Client: How does a binder grip a patch where greasy side chains lie among charged groups and exposed backbone? The target is human Hikeshi: MFGCLVAGRLVQTAAQQVAEDKFVFDLPDYESINHVVVFMLGTIPFPEGMGGSVYFSYPDSNGMPVWQLLGFVTNGKPSAIFKISGLKSGEGSQHPFGAMNIVRTPSVAQIGISVELLDSMAQQTPVGNAAVSSVDSFTQFTQKMLDNFYNFASSFAVSQAQMTPSPSEMFIPANVVLKWYENFQRRLAQNPLFW

The starting minibinder is: SDREELIELAERAALKLENALQVLAEGSKEFAKFLIEHAIRLLREIEELATTPEEEEIVEQAIEAAQEALQLLEQGKPDEVEEILQEAIELLEELIQ

In silico complex, binder last:
């Protein structure tokens, strides 16, 4: 039904179903996470007139879960990027995950997805700036990542005289991709919003 | 106070309309419709609190704009929906002043 992606981690595709209409992903070491992508797997849509409310949950100082509404996914917007870096000490939201006794490790947060009526979803208000335009944020991240890669790789380009007789061809040493990957990861870890 | 409550409702209504613009741009036409409808409900609450002719006129114009946005959404005219919703948001910002 759903997938969950954090940059630099494996995609999660096996949500824990905690009710007929509720799904959960665990996020270990959540304090290092700045953005989460939630998306629909496959071609199975929400039922007509329904969509998904997306929540972030983290344990408070007493180990009790604090739930915050991040935003929504719908058949018209089947994926979304949520910024969670500023939410790890925020106020809780009203939420549908109730008094379920979910055992928590102190360093593990959760993403919860509740399948709800669109009319009910429209009454809810996401926290702060978590519900950013996912198209704009995802597009901007993708463009900046592509620009960063192109500029870095281009700085290692070699002349036609070194490689082939074709003057229009450019070549890149094989290790440049690895150098880019390591550099981008380091910069992202130092400043998740450098992009 | 009645003025403070009016401002709070206007801020909430503006947020709903801003979310409707975002959701519409992302392709969720049905969700945008419900967001606009909830904004109209908030505007009608503001109408009940309005005490000056200026406040009454502003909220009436905002309701008319939001209702027109629903009609344009049904007609598949997204550029016009965006323009009308932005006008409604500007009216609410004026009301908050």
């Amino acid at each position: 039904m759903f997938g969950c992606l954090v940059a630099g981690r494996l995609v999660q595709t096996a949500a824990q179903q905690v009710a007929e209409d509720k799904f959960v992903f665990d996020l270990p070491d959540y304090e290092s996470i700045n953005h989460v992508v939630v998306f629909m797997l496959g071609t199975i849509p929400f039922p007509e007139g329904m969509g998904g409310s997306v929540y972030f949950s983290y344990p408070d100082s007493n180990g009790m879960p604090v739930w915050q509404l991040l935003g929504f996914v719908t058949n018209g917007k089947p994926s979304a990027i949520f910024k969670i870096s500023g939410l790890k000490s925020g106020e809780g939201s009203q939420h549908p995950f109730g008094a379920m006794n979910i055992v928590r490790t102190p360093s593990v947060a959760q993403i919860g997805i509740s399948v709800e009526l669109l009319d009910s979803m429209a009454q809810q208000t996401p926290v702060g700036n978590a519900a950013v335009s996912s198209v704009d944020s995802f597009t901007q991240f993708t463009q900046k990542m592509l620009d960063n890669f192109y500029n870095f790789a281009s700085s290692f380009a070699v002349s036609q005289a070194q490689m082939t007789p074709s003057p229009s061809e450019m070549f890149i040493p094989a290790n440049v991709v690895l150098k880019w990957y390591e550099n981008f990861q380091r910069r992202l870890a130092q400043n998740p919003l450098f992009w | 106070s009645d003025r403070e409550e009016l401002i709070e409702l206007a801020e909430r209504a503006a947020l709903k309309l801003e979310n409707a613009l975002q959701v519409l741009a992302e392709g969720s036409k049905e969700f945008a419709k419900f967001l606009i409808e909830h904004a109209i409900r908030l505007l009608r609450e503001i109408e009940e609190l309005a005490t000056t002719p200026e406040e009454e006129e502003i909220v009436e114009q905002a309701i008319e704009a939001a209702q027109e946005a629903l009609q344009l959404l049904e007609q598949g005219k997204p550029d016009e929906v965006e323009e009308i919703l932005q006008e409604a948001i500007e009216l609410l910002e004026e009301l908050i002043q």

Consultant: It has to cover the nonpolar surface while leaving polar groups with partners. Initially, binder Phe31 sits against target Phe72, Thr74, Leu118, Met121 and Ala122. Binder Lys16 hydrogen-bonds to target backbone, and binder Glu26 pairs with target Lys77. All structures and outcomes here are computed predictions, not measurements.

Client: What comes of changing the binder's serine 28 to asparagine?

Consultant: The modelled interaction gets weaker. This loop serine hydrogen-bonds to target Thr74; with asparagine, the binder has no reliable placement.

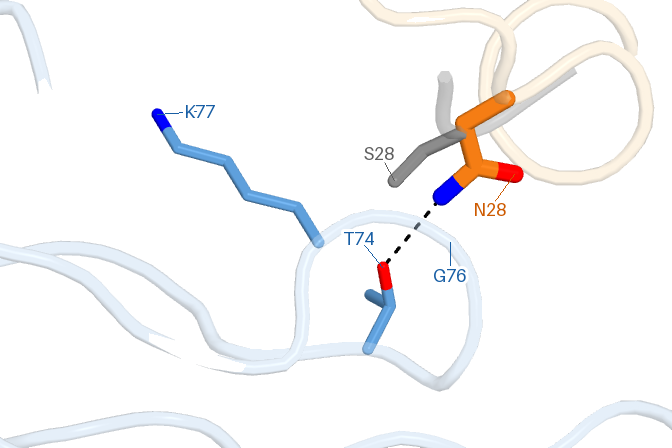
Serine 28 (gray) to asparagine (orange), with target Thr74, Gly76 and Lys77 (blue). Here and below, any dashes link polar atoms that lie close in one sampled model; some don't hold up in repeat predictions, and the text doesn't count them.

Client: And serine 28 to glutamine?

Consultant: Predicted strength is essentially unchanged. Glutamine keeps the Thr74 bond and touches target Gly76 and Lys77, but binder His38 loses its hold on target Asp119 and Ala122, perhaps cancelling the gain. The start remains the incumbent.

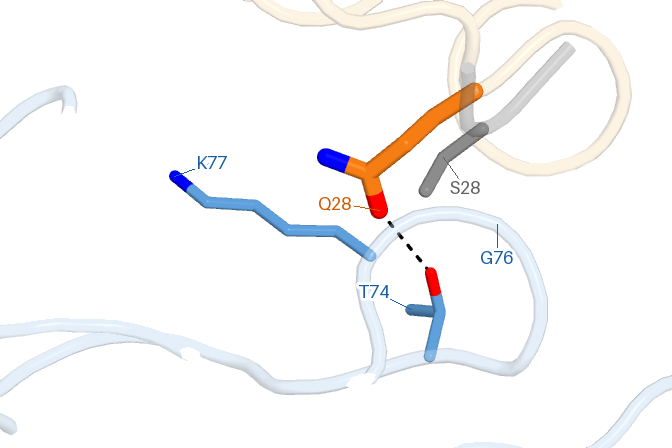
Serine 28 to glutamine, with target Thr74, Gly76 and Lys77.

Client: What about phenylalanine 31 to asparagine?

Consultant: That weakens the modelled interaction, and the pose becomes uncertain. A small amide on the second helix probably cannot replace the ring covering the target's nonpolar patch.

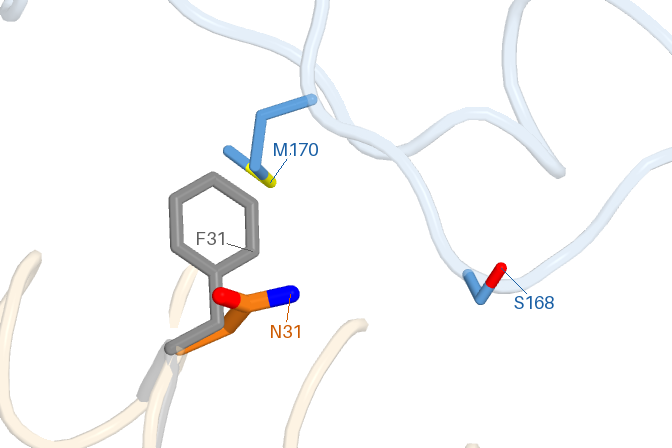
Phenylalanine 31 to asparagine, binders overlaid in the new pose, with target Ser168 and Met170.

Client: Serine 28 to aspartate?

Consultant: The modelled interaction gets much stronger, making this the incumbent. Aspartate keeps the Thr74 bond and rests against Gly76, though binder His38 loses a hydrogen bond to Asp119. Since neither amide helps, negative charge near target Lys77 may matter, although aspartate shows no salt bridge.

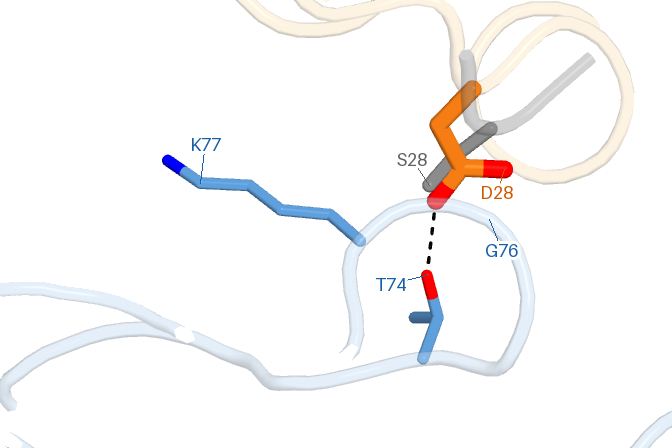
Serine 28 to aspartate, with target Thr74, Gly76 and Lys77.

Client: The next round pairs aspartate 28 to glutamine with histidine 38 to phenylalanine.

Consultant: Together they leave the modelled interaction far weaker, without a dependable pose. The loop loses its charge, and the second helix loses the histidine lying against target Ala122 and Gln123. Their effects cannot be separated.

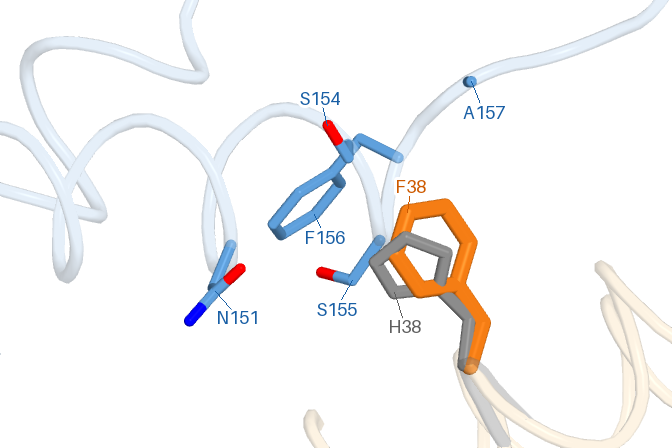
Histidine 38 to phenylalanine, binders overlaid in the new pose, with target Asn151, Ser154 and Phe156.

Client: Histidine 38 to lysine, alone?

Consultant: Predicted binding weakens sharply, and the binder's placement is unclear. A flexible, charged chain may substitute poorly for a ring against Ala122 and Gln123, even with acidic Asp119 nearby.

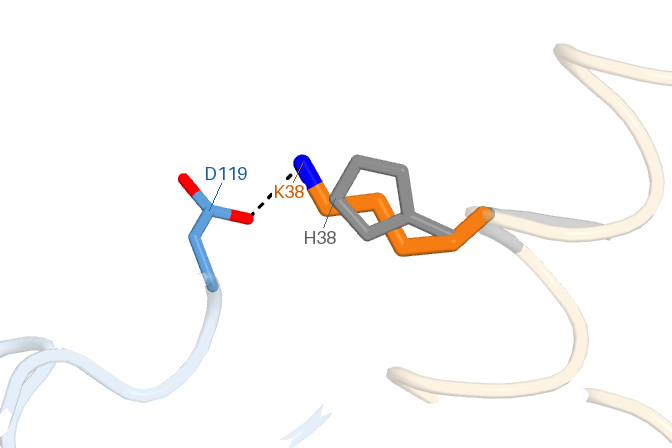
Histidine 38 to lysine, binders overlaid in the new pose, with target Asp119.

Client: How about asparagine 19 to methionine with histidine 38 to tyrosine?

Consultant: A much stronger modelled interaction results, and both mutations carry forward. On the first helix, methionine reaches target Pro126, where asparagine had no consistent contact. Tyrosine keeps the packing against Ala122 and Gln123, and binder Lys16 gains a hydrogen bond to target Thr125. Added burial plausibly helps, but neither mutation can claim the credit alone.

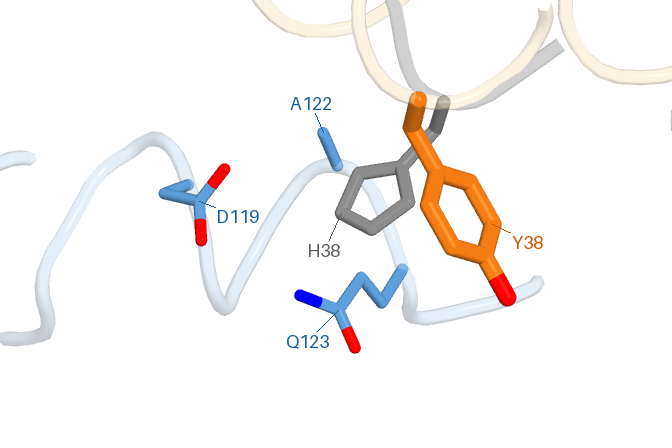
Histidine 38 to tyrosine, with target Asp119, Ala122 and Gln123.

Client: Aspartate 28 to histidine, plus phenylalanine 34 to methionine?

Consultant: The modelled interaction becomes far weaker, with no trustworthy pose. The binder gives up both the aspartate bonded to Thr74 and a second-helix ring lying on target Leu118 and Asp119; either loss could be responsible.

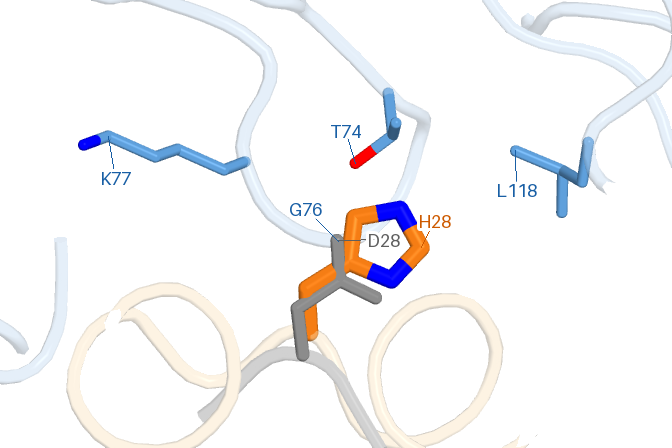
Aspartate 28 to histidine, with target Thr74, Gly76, Lys77 and Leu118.

Client: Lysine 16 to leucine, with phenylalanine 34 to asparagine?

Consultant: This round greatly weakens the modelled interaction and leaves the pose unresolved. Leucine's side chain cannot reproduce lysine's hydrogen bonds to target Thr125 and the backbone of Ala122 and Gln124, while asparagine offers Leu118 little nonpolar surface. Both may contribute.

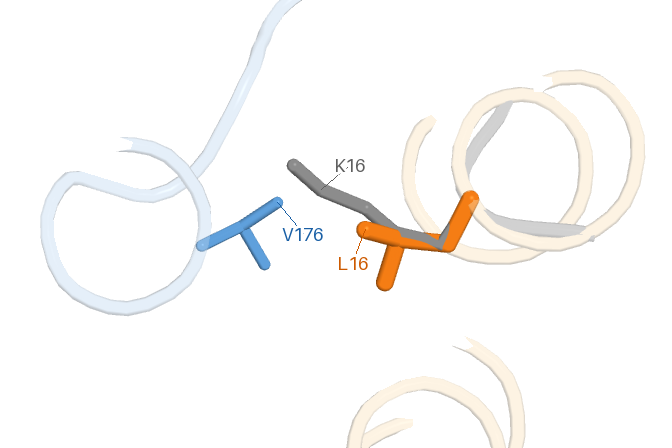
Lysine 16 to leucine, binders overlaid in the new pose, with target Val176.

Client: Suppose phenylalanine 34 to asparagine comes with methionine 19 to valine instead?

Consultant: Again the modelled interaction is much weaker. Asparagine still touches Leu118 and hydrogen-bonds to the Asp119 backbone, but the shorter valine loses Pro126. The new bond apparently cannot make up for the smaller side chains.

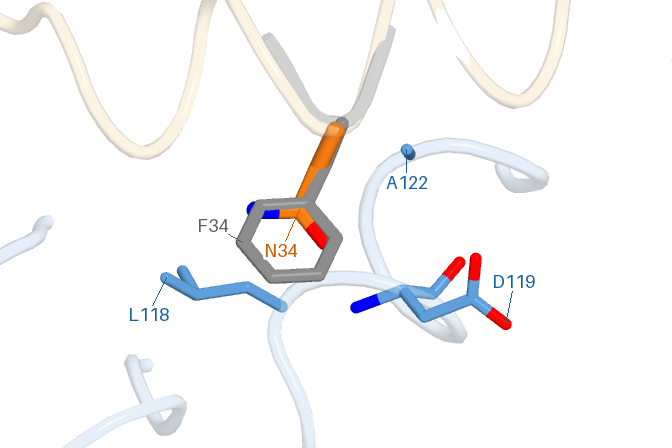
Phenylalanine 34 to asparagine, with target Leu118, Asp119 and Ala122.

Client: Phenylalanine 34 to tyrosine and leucine 35 to isoleucine?

Consultant: The modelled interaction strengthens slightly, so both join the incumbent. Tyrosine stays on Leu118 and Asp119, and neighbouring isoleucine stays on Ala122. Binder Met19 now meets target Phe72, suggesting a subtle change in fit.

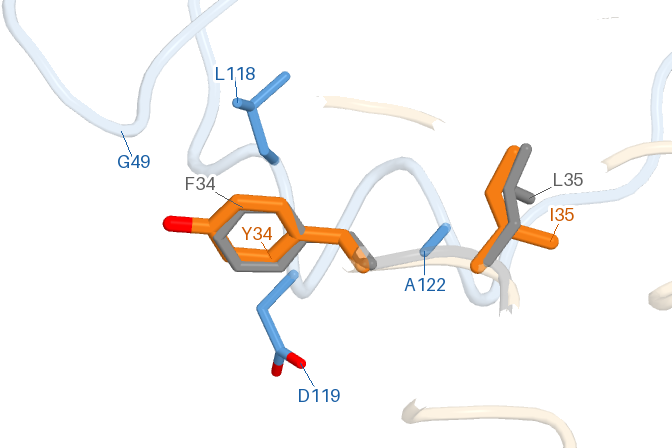
Phenylalanine 34 to tyrosine and leucine 35 to isoleucine, with target Gly49, Leu118, Asp119 and Ala122.

Client: What follows from phenylalanine 31 to histidine with arginine 41 to asparagine?

Consultant: A far weaker modelled interaction. The more polar histidine keeps Phe72, Thr74 and Leu118 but loses Met121 and Ala122. Further along that helix, arginine's salt bridge to target Asp119 disappears, and binder Glu37 lies near that like charge. Binder Met19 also shifts from Phe72 to Pro126. Poorer packing and repulsion are both plausible causes.

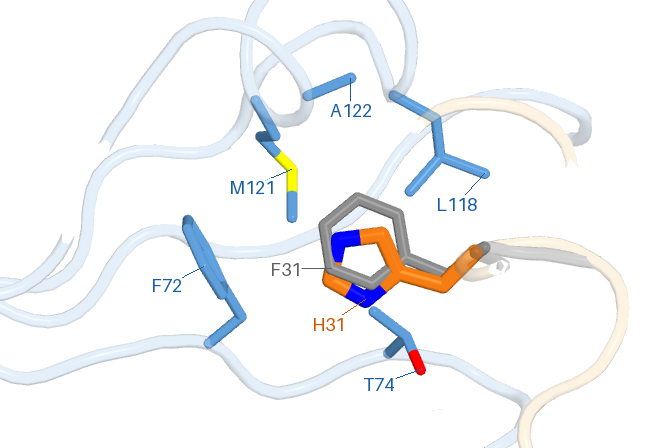
Phenylalanine 31 to histidine, with target Phe72, Thr74, Leu118, Met121 and Ala122.

Client: Aspartate 28 to tyrosine, alongside phenylalanine 31 to tryptophan?

Consultant: Predicted binding gets much weaker, and no convincing pose emerges. Both original residues touch Thr74, so larger replacements may crowd that area, besides removing the loop's charge.

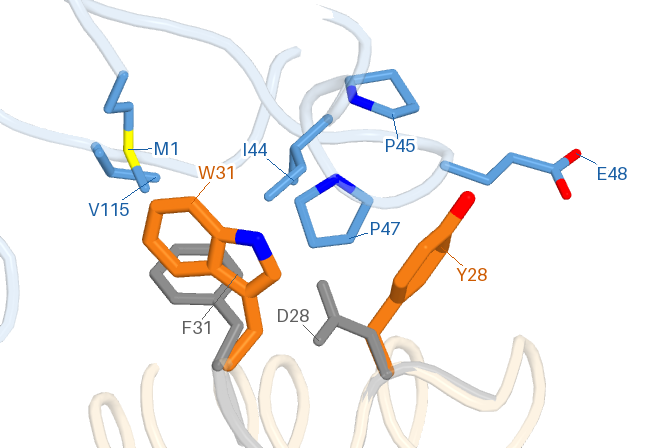
Phenylalanine 31 to tryptophan and aspartate 28 to tyrosine, binders overlaid in the new pose, with target Ile44, Pro45, Pro47 and Glu48.

Client: And tyrosine 38 to methionine?

Consultant: The modelled interaction weakens, so tyrosine stays. Methionine also touches Ala122 and Gln123, and binder Leu15 gains contact with target Thr125, so the contacts do not explain the decline. A flat ring may simply fit better.

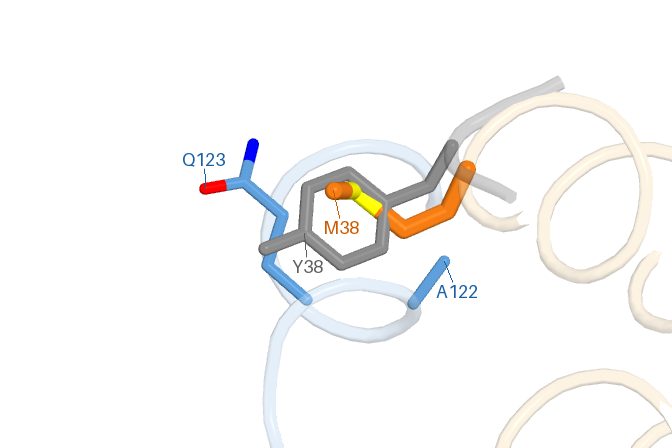
Tyrosine 38 to methionine, with target Ala122 and Gln123.

Client: Which design comes out best?

Consultant: The one carrying Met19, Asp28, Tyr34, Ile35 and Tyr38. Its interface is confidently predicted, and its modelled interaction is far stronger than the start's: SDREELIELAERAALKLEMALQVLAEGDKEFAKYIIEYAIRLLREIEELATTPEEEEIVEQAIEAAQEALQLLEQGKPDEVEEILQEAIELLEELIQ

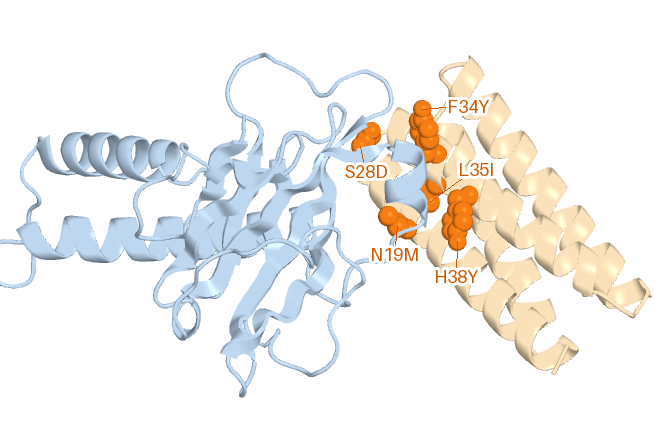
The final complex, with Hikeshi pale blue, the binder pale orange and side chains differing from the start as orange spheres.

Client: So what does this target want from a binder?

Consultant: The predictions favor aspartate at binder position 28, bonded to target Thr74, and phenylalanine at 31, covering the patch around target Phe72 and Leu118. Single mutations support both, as well as tyrosine over methionine at 38.

With less certainty, since these change only in pairs, they favor an aromatic ring at 34, a branched nonpolar residue at 35 and methionine's reach at 19, with Lys16 bonding to target backbone and Arg41 pairing with target Asp119. Binder Glu26 keeps its salt bridge to target Lys77, though its value is untested.

They argue against asparagine at 28 or 31 and lysine at 38 and, more tentatively, against bulky rings at 28, histidine or tryptophan at 31, and smaller side chains at 19 and 34.